User: The target is acyl carrier protein from Actinomycetes: MITEHSAGIIAALEDIYAEIKHVRRELNPSDHIVRDLDIDSLAAVELVVALERRFGLDLLGDGRAAGAQTVGDLVALLREAGA

The starting minibinder is: NSSSLLSGLSPEEIARLARRALRFLEDAFEKLVRKYPDGDEIGPAGMTFEELARSILRFYREMIKAFGVPAEEGRRLERDFARKVEEEIRRRRQ

Backbone model:
Amino acid sequence: MITEHSAGIIAALEDIYAEIKHVRRELNPSDHIVRDLDIDSLAAVELVVALERRFGLDLLGDGRAAGAQTVGDLVALLREAGA
Amino acid sequence: NSSSLLSGLSPEEIARLARRALRFLEDAFEKLVRKYPDGDEIGPAGMTFEELARSILRFYREMIKAFGVPAEEGRRLERDFARKVEEEIRRRRQ
Repeated sequence: MITEHSAGIIAALEDIYAEIKHVRRELNPSDHIVRDLDIDSLAAVELVVALERRFGLDLLGDGRAAGAQTVGDLVALLREAGA
Repeated sequence: NSSSLLSGLSPEEIARLARRALRFLEDAFEKLVRKYPDGDEIGPAGMTFEELARSILRFYREMIKAFGVPAEEGRRLERDFARKVEEEIRRRRQ
């Protein structure tokens, strides 16, 4: 179940994704970041850094970002980090 | 607590994940170098070459730590990668 808070995070992800990839699309919790969103290594770093800046978070510590495989995983990570 | 990331994994599995994570970041840096050959460009979200390069290096160091890479190997990997990153930053400041 997607909460209103999670929907807000997903909307921010959609904006940042569009800025990085120059394509707007809906991001669903089940979407696989690499395979479904066509995010390569550099784009993944750009996404993480942009999220850290938007939310004022440190997502690079503890290797937590390395474990996120889906949009849902990333949303959960962001919520846990304080987004 | 960082130990939960690796809980239940064998030393071999941890080593594989570490190598994958480090190669992923090395590849990101190689792509970054190609994308911003002059270094003054502003990328997505207003990010510069140096900002992204230093973020990649920071993440590289965190992965070495998080996966428990043996100290000798970790120091060598970090040193070699940091040298490459700092060289490209210096080249672009000229």

Advisor: Every structure and binding outcome here is a computed prediction, with no affinity measurement behind it.

User: The first step gives the binder proline in place of Gly46, lysine in place of Glu51 and lysine in place of Ala66. On the target, Gly46 grazes Arg53, Glu51 forms a salt bridge with it, and Ala66 brushes Asp62 and Gly63. What happens?

Advisor: Predicted affinity is much lower. Pro46 packs against the target's Arg53 and Lys66 hydrogen-bonds to its Gly61 backbone, but Lys51 puts a positive charge beside Arg53. Trading attraction for repulsion probably outweighs those gains.

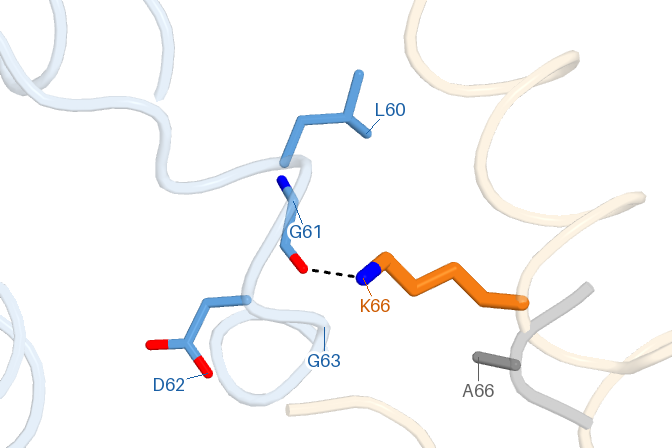
Lysine in place of Ala66 near Gly61, Asp62 and Gly63, with the old side chain gray, the new one orange and target residues blue. Dashes in these pictures mark polar contacts in a single prediction; only those that persist from model to model count as bonds in the text.

User: What about glutamate in place of Lys35, serine in place of Glu51 and lysine in place of Arg58? Lys35 meets the target's Leu42 and pairs with Glu46, while Arg58 pairs with its Glu52 and Asp58.

Advisor: The set is predicted to be strongly deleterious. The salt bridges to the target's Glu46, Arg53 and Glu52 vanish, though Lys58 still reaches Asp58. Lost charge pairing is the likely cause.

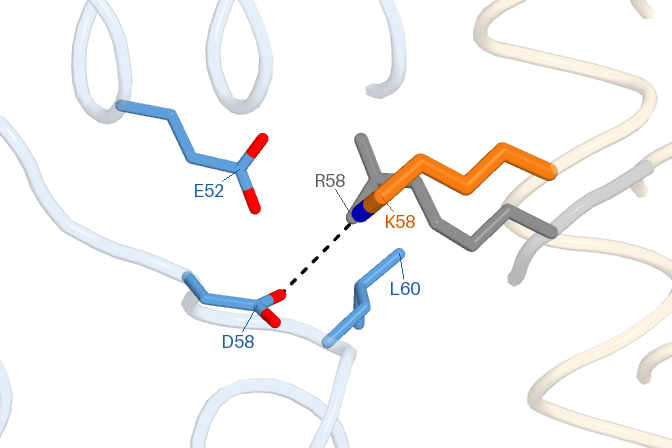
Lysine in place of Arg58, with the target's Glu52, Asp58 and Leu60.

User: Next come serine in place of Asp27, glycine in place of Lys31 and methionine in place of Pro44. On the target, Asp27 hydrogen-bonds to Ser41, Lys31 lies against Asp40 and Leu42, and Pro44 against Glu19, Ile20 and Glu46.

Advisor: Predicted affinity falls sharply. Met44 keeps proline's partners, but Ser27 and Gly31 hardly reach the target. The shorter residues probably loosen the second helix's hold on the target's Asp40 to Leu42.

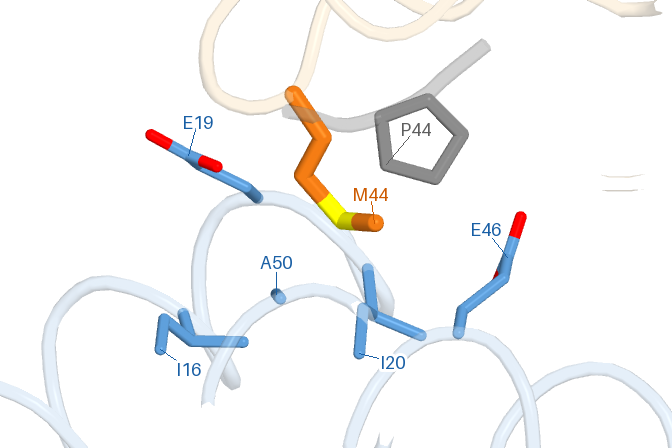
Methionine in place of Pro44, with the target's Glu19, Ile20 and Glu46.

User: And isoleucine in place of Pro44, proline in place of Gly46 and threonine in place of Ala66, at positions already described?

Advisor: These are predicted to be neutral, so the starting design remains the incumbent. Ile44 keeps the target's Ile20 and Glu46, Pro46 rests on Arg53, and Thr66 stays peripheral. Since Pro46 is tolerated here, the first step's loss more likely came from its lysines.

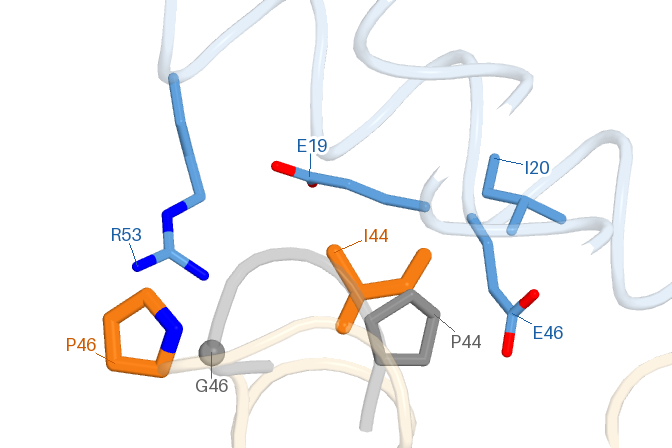
Isoleucine in place of Pro44 and proline in place of Gly46, near the target's Ile20, Glu46 and Arg53.

User: Now take proline in place of Ser2, glutamate in place of Ala45 and alanine in place of Met47. On the target, Ser2 skims Asp62, Ala45 makes backbone hydrogen bonds with Glu19 and Arg53, and Met47 covers Glu46, Val49 and Arg53.

Advisor: Predicted affinity is higher, and this becomes the incumbent. Glu45 keeps the backbone bonds, packs against the target's Ile16, Ala50, Arg53 and Arg54, and forms a salt bridge with Arg54. Ala47 retains only Arg53, Pro2 contributes little contact, and the binder's Tyr36 gains a hydrogen bond to the target's Glu46. Glu45 plausibly helps despite nearby Glu19, though it is not tested alone.

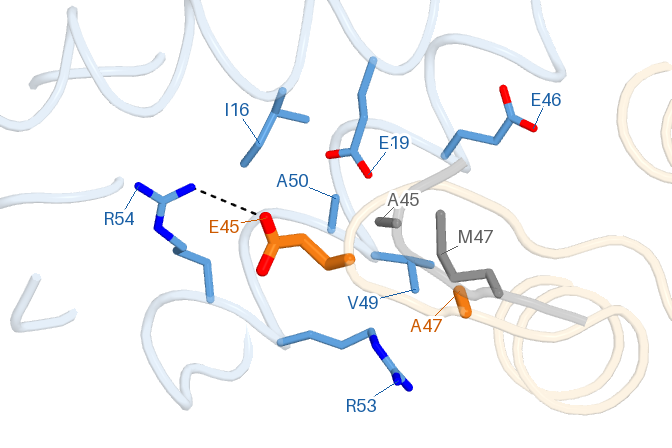
Glutamate in place of Ala45 and alanine in place of Met47, near the target's Glu19, Arg53 and Arg54.

User: How about leucine in place of Phe24, arginine in place of Glu51 and valine in place of Leu52? Phe24 sits on the target's Ser41 and Ala44, Glu51 pairs with Arg53, and Leu52 sits on Glu46 and Val49.

Advisor: They are predicted to be highly deleterious. Leu24 and Val52 scarcely reach the target, and Arg51 presses against its Arg53. Thinner packing and charge repulsion probably both contribute.

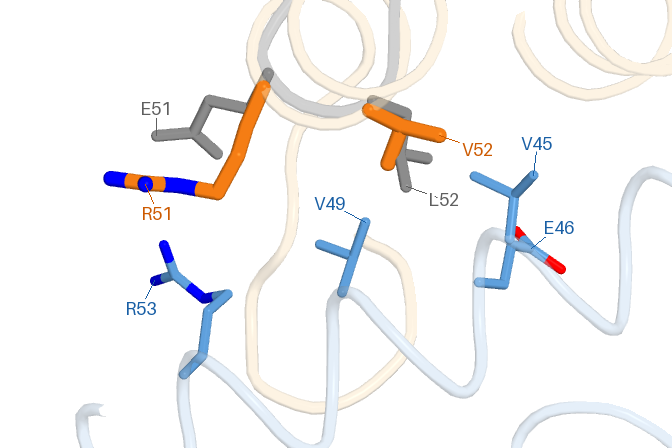
Arginine in place of Glu51 and valine in place of Leu52, with the target's Val45, Val49 and Arg53.

User: Suppose we put histidine in place of Leu32, arginine in place of Glu45 and valine in place of Ile56. On the target, these positions meet Leu42, Arg54 and Val45 respectively.

Advisor: Predicted affinity is far lower, with no reliable binding arrangement from which to read contacts. Losing a hydrophobic fit at 32 or reversing the charge at 45 could be responsible.

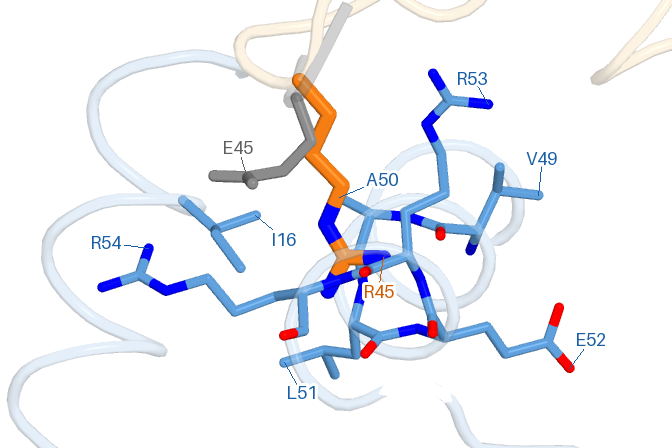
Arginine in place of Glu45, in superimposed designs, near the target's Ala50, Arg53 and Arg54.

User: What of aspartate in place of Glu51, alanine in place of Phe59 and alanine in place of Glu62? On the target, Glu51 pairs with Arg53, Phe59 contacts Val45, Val48, Val49 and Leu60, and Glu62 grazes Leu60 and Asp62.

Advisor: The combination is predicted to be beneficial and becomes the incumbent. Asp51 preserves the salt bridge, Ala59 keeps only the target's Leu60, and Ala62 settles against Gly61 and Asp62. The binder's Arg58 now also reaches the target's Gly61, and Met63 reaches Gly63 and Ala66. Smaller side chains, with one less negative charge, may let the third helix approach this acidic loop.

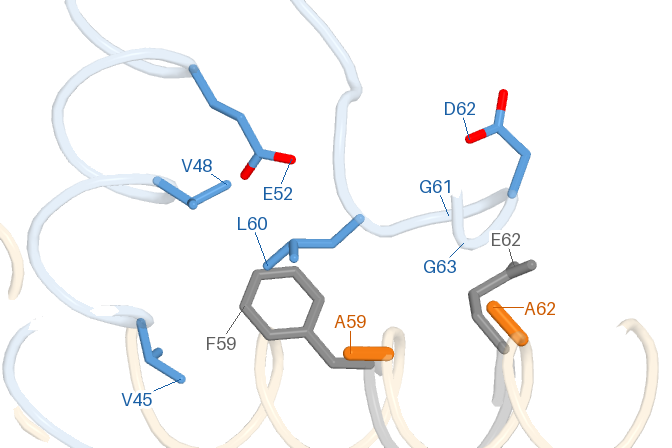
Alanine in place of both Phe59 and Glu62, with the target's Leu60, Gly61 and Asp62.

User: Then comes arginine in place of Glu45, with asparagine in place of both Gly46 and Asp51. Glu45 pairs with the target's Arg54, while Gly46's backbone and Asp51's carboxylate hold Arg53.

Advisor: Predicted affinity is lower. Arg45 finds a salt bridge with the target's Glu19, but the Arg54 pairing is gone and both asparagines only brush Arg53. The new pairing apparently cannot make up for those losses.

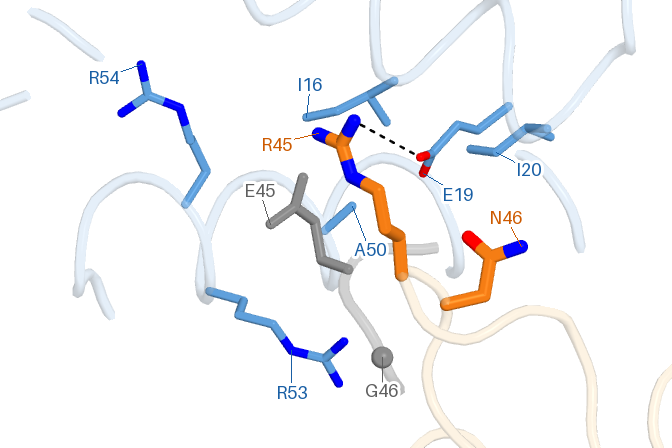
Arginine in place of Glu45 and asparagine in place of Gly46, near the target's Glu19, Arg53 and Arg54.

User: Consider isoleucine in place of Pro2, phenylalanine in place of Glu45 and lysine in place of Ala59. Pro2 now touches the target's Gly63, Glu45 binds around Arg54, and Ala59 touches Leu60.

Advisor: Predicted affinity drops steeply. Ile2 and Lys59 keep their partners, while Phe45 packs against the target's Ile16 and Ala50 without the salt bridge or backbone hydrogen bonds. Hydrophobic contact seems a poor substitute for that polar network.

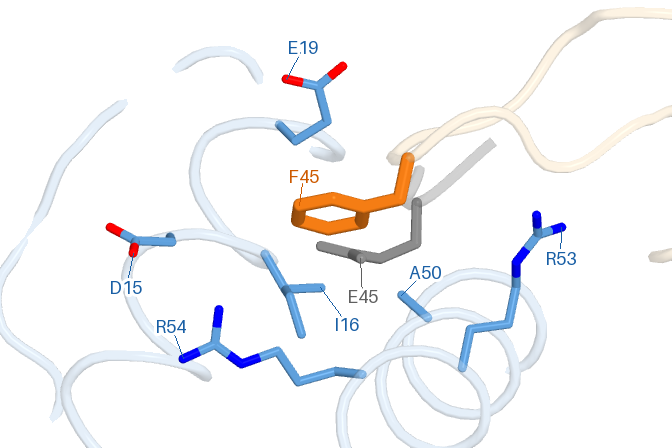
Phenylalanine in place of Glu45, with the target's Ile16, Ala50 and Arg54.

User: And tyrosine in place of Asn1, aspartate in place of Ala47 and phenylalanine in place of Arg58? On the target, Asn1 skims Arg64 and Gly67, Ala47 meets Arg53, and Arg58 pairs with Glu52 and Asp58.

Advisor: This is predicted to be strongly deleterious, and the binder docks differently. Tyr1 meets the target's Leu42 and Glu46, Phe58 grazes Leu42, and Asp47 has no lasting partner. Losing Arg58's salt bridges may help unseat it.

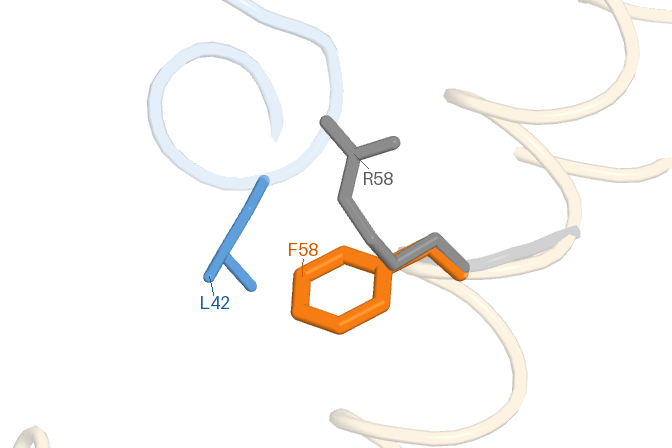
Phenylalanine in place of Arg58, in superimposed designs, with the target's Leu42.

User: What follows from tyrosine in place of Ala28, glutamate in place of Leu32 and methionine in place of Ala62? These rest on the target's Ser41, Leu42 and Gly61 to Asp62 respectively.

Advisor: Predicted affinity is much lower, again in another orientation. Tyr28 lands on the target's Ala66, Met62 on Leu42, and Glu32 makes no steady contact. Tyrosine may be too bulky beside Ser41, and glutamate is a poor hydrophobic partner.

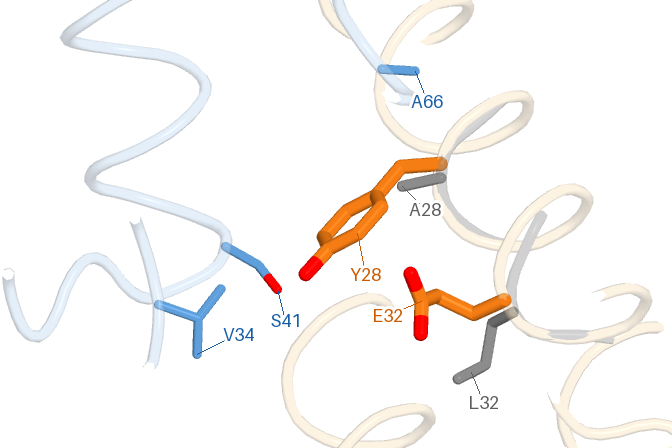
Tyrosine in place of Ala28 and glutamate in place of Leu32, in superimposed designs, with the target's Val34, Ser41 and Ala66.

User: Next is phenylalanine in place of Leu32, with lysine in place of both Ala47 and Met63. On the target, Leu32 meets Leu42, Ala47 meets Arg53, and Met63 meets Gly63 and Ala66.

Advisor: The set is predicted to be very deleterious, and no dependable complex emerges. Phe32 might crowd the target's Leu42, or Lys47 repel Arg53, but there are no contacts to confirm either.

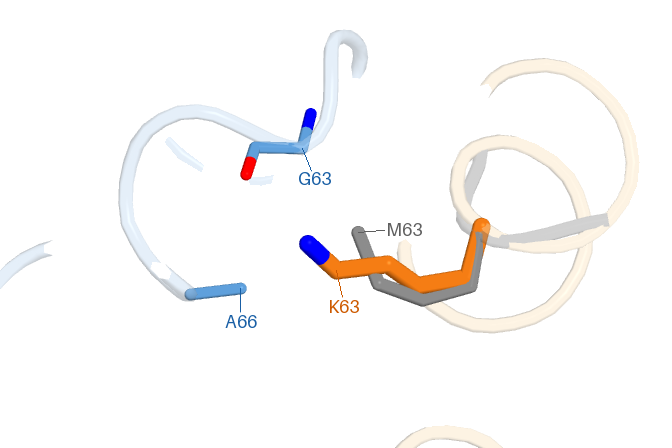
Lysine in place of Met63, in superimposed designs, with the target's Gly63 and Ala66.

User: How do glycine in place of Pro2, tyrosine in place of Glu45 and leucine in place of Arg58 fare? Pro2 touches the target's Gly63, Glu45 pairs with Arg54, and Arg58 with Glu52 and Asp58.

Advisor: Predicted affinity is lower. Gly2 loses contact, Tyr45 keeps the backbone bonds while packing against the target's Ile16, Glu19 and Ala50, and Leu58 retains Gly61. The missing salt bridges probably account for the decline.

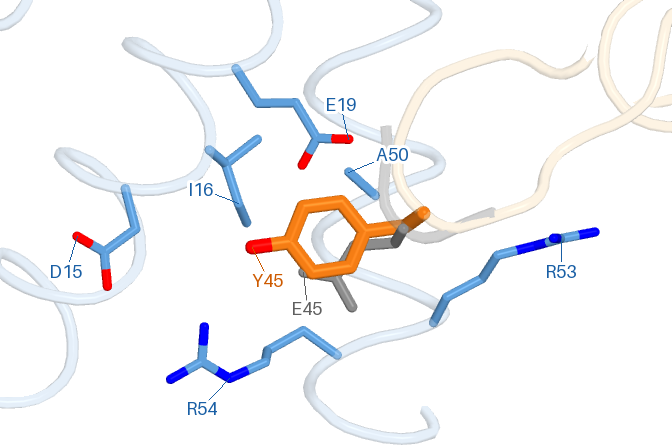
Tyrosine in place of Glu45, with the target's Ile16, Glu19 and Ala50.

User: What about serine in place of Asn1, histidine in place of Asp27 and leucine in place of Arg58? Asn1 is peripheral, Asp27 hydrogen-bonds to the target's Ser41, and Arg58 holds its acidic pair.

Advisor: Predicted affinity is far lower, and the binder shifts position. Ser1 makes a backbone hydrogen bond with the target's Glu46, His27 brushes Ala66, and Leu58 loses contact. The previous step stayed in place with Leu58, so losing the Ser41 bond as well may tip the balance.

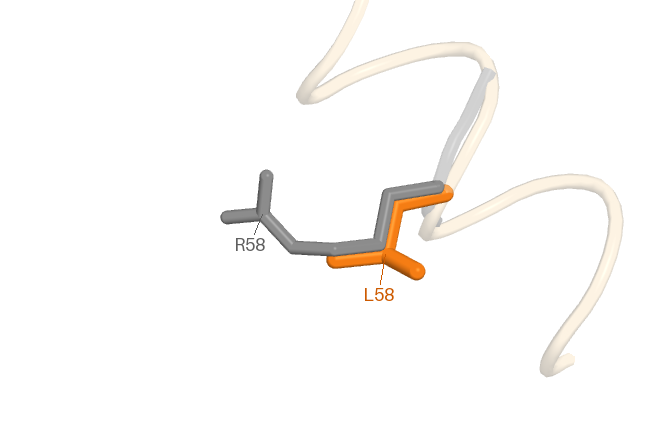
Leucine in place of Arg58, in superimposed designs, with no target residue near enough to draw.

User: Now take histidine in place of Phe24, tyrosine in place of Ala28 and asparagine in place of Leu32. Together these cover the target's Ser41, Leu42 and Ala44.

Advisor: They are predicted to be severely deleterious, leaving no trustworthy docking. Added polarity and bulk along one helix face probably spoil its fit.

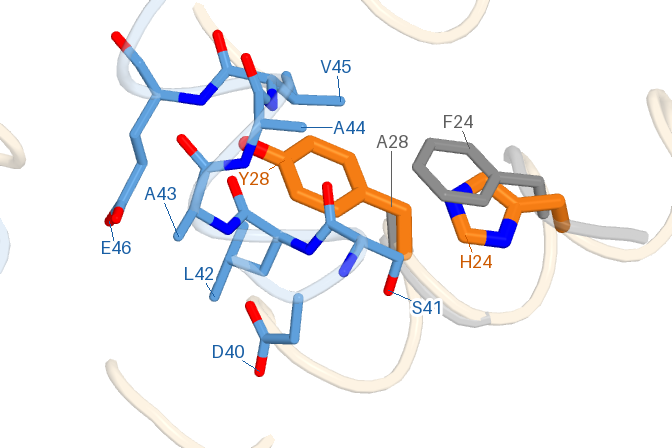
Tyrosine in place of Ala28 and histidine in place of Phe24, in superimposed designs, near the target's Ser41, Leu42 and Ala44.

User: And valine in place of Lys35, leucine in place of Ala47 and lysine in place of Leu52? On the target, Lys35 pairs with Glu46, Ala47 meets Arg53, and Leu52 covers Glu46 and Val49.

Advisor: Predicted affinity plunges, and the binder relocates. Val35 has no stable partner, while Leu47 and Lys52 merely graze the target's Val34. Removing a salt bridge and putting charge against Val49 are plausible causes.

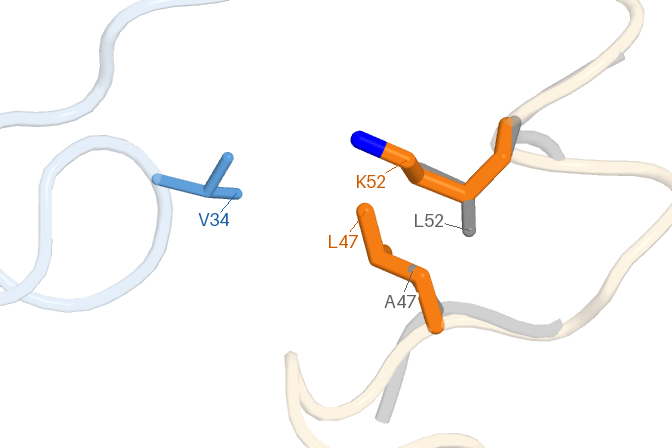
Lysine in place of Leu52 and leucine in place of Ala47, in superimposed designs, with the target's Val34.

User: Suppose we use serine in place of Asn1, leucine in place of Ala47 and valine in place of Ile56. Asn1 is peripheral, Ala47 meets the target's Arg53, and Ile56 its Val45.

Advisor: Predicted affinity is about unchanged, so the incumbent stays. Ser1 makes no steady contact, Leu47 spreads over the target's Val49, Ala50 and Arg53, and Val56 keeps Val45. These mutations appear tolerated, suggesting that their companions caused the earlier losses.

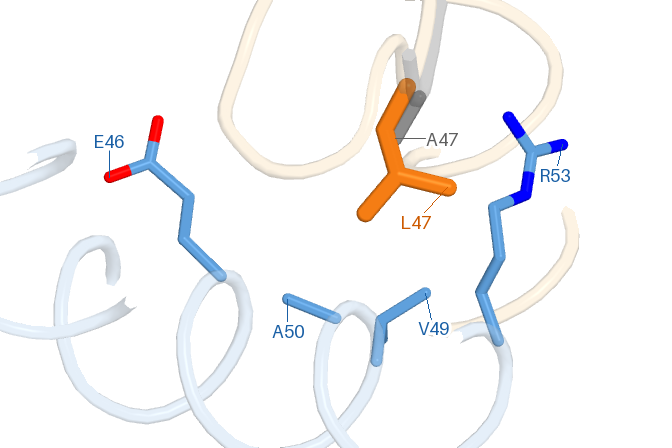
Leucine in place of Ala47, with the target's Val49, Ala50 and Arg53.

User: What about leucine in place of Pro2, aspartate in place of Leu32 and alanine in place of Ser55? On the target, Pro2 touches Gly63, Leu32 meets Leu42, and Ser55 skims Val49, Glu52 and Leu60.

Advisor: The mutations are predicted to be strongly deleterious, with no credible bound arrangement. Asp32 is the main suspect, since every step replacing Leu32 fares badly, although none changes it alone.

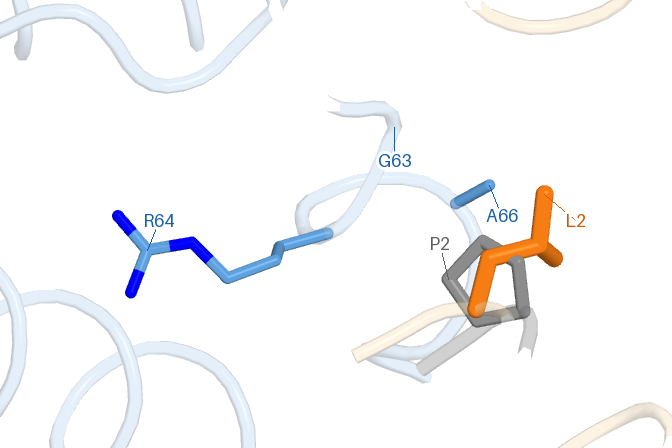
Leucine in place of Pro2, in superimposed designs, with the target's Gly63, Arg64 and Ala66.

User: Which design comes out best, and what does this target want?

Advisor: The incumbent carries Pro2, Glu45, Ala47, Asp51, Ala59 and Ala62. Its predicted affinity is higher than the start's, and its interface is confidently modelled: NPSSLLSGLSPEEIARLARRALRFLEDAFEKLVRKYPDGDEIGPEGATFEDLARSILRAYRAMIKAFGVPAEEGRRLERDFARKVEEEIRRRRQ

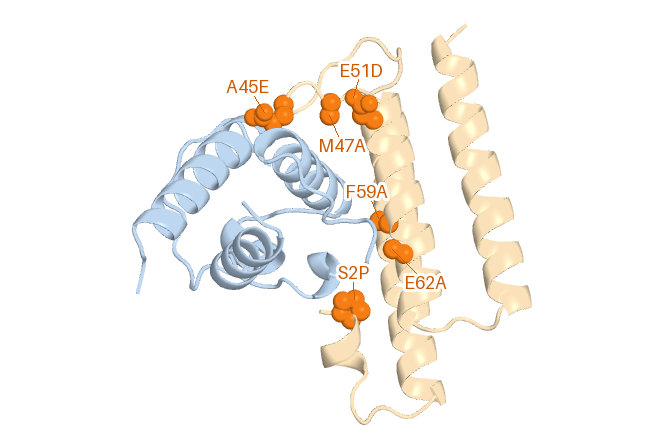
The final complex, with the target pale blue, the binder pale orange and side chains that differ from the start as orange spheres.

The predictions favor a close fit around the target's Ser41 and Leu42, supplied by the binder's Phe24, hydrogen-bonding Asp27, small Ala28, Lys31 and especially Leu32. Hydrophobic side chains at binder positions 52 and 56 cover the target's Val49 and Val45, while alanines at 59 and 62 suit its Leu60 to Asp62 loop.

They also favor matched charges: acidic binder residues at 45 and 51 for the target's Arg54 and Arg53, Lys35 for its Glu46, and Arg58 for its Glu52 and Asp58. Binder positions 44 and 47 tolerate some hydrophobic variation. With the caution that mutations always come in groups, the things to avoid are positive charge at 51, bulk at 28, replacing Leu32, and trading salt bridges for hydrophobic contact.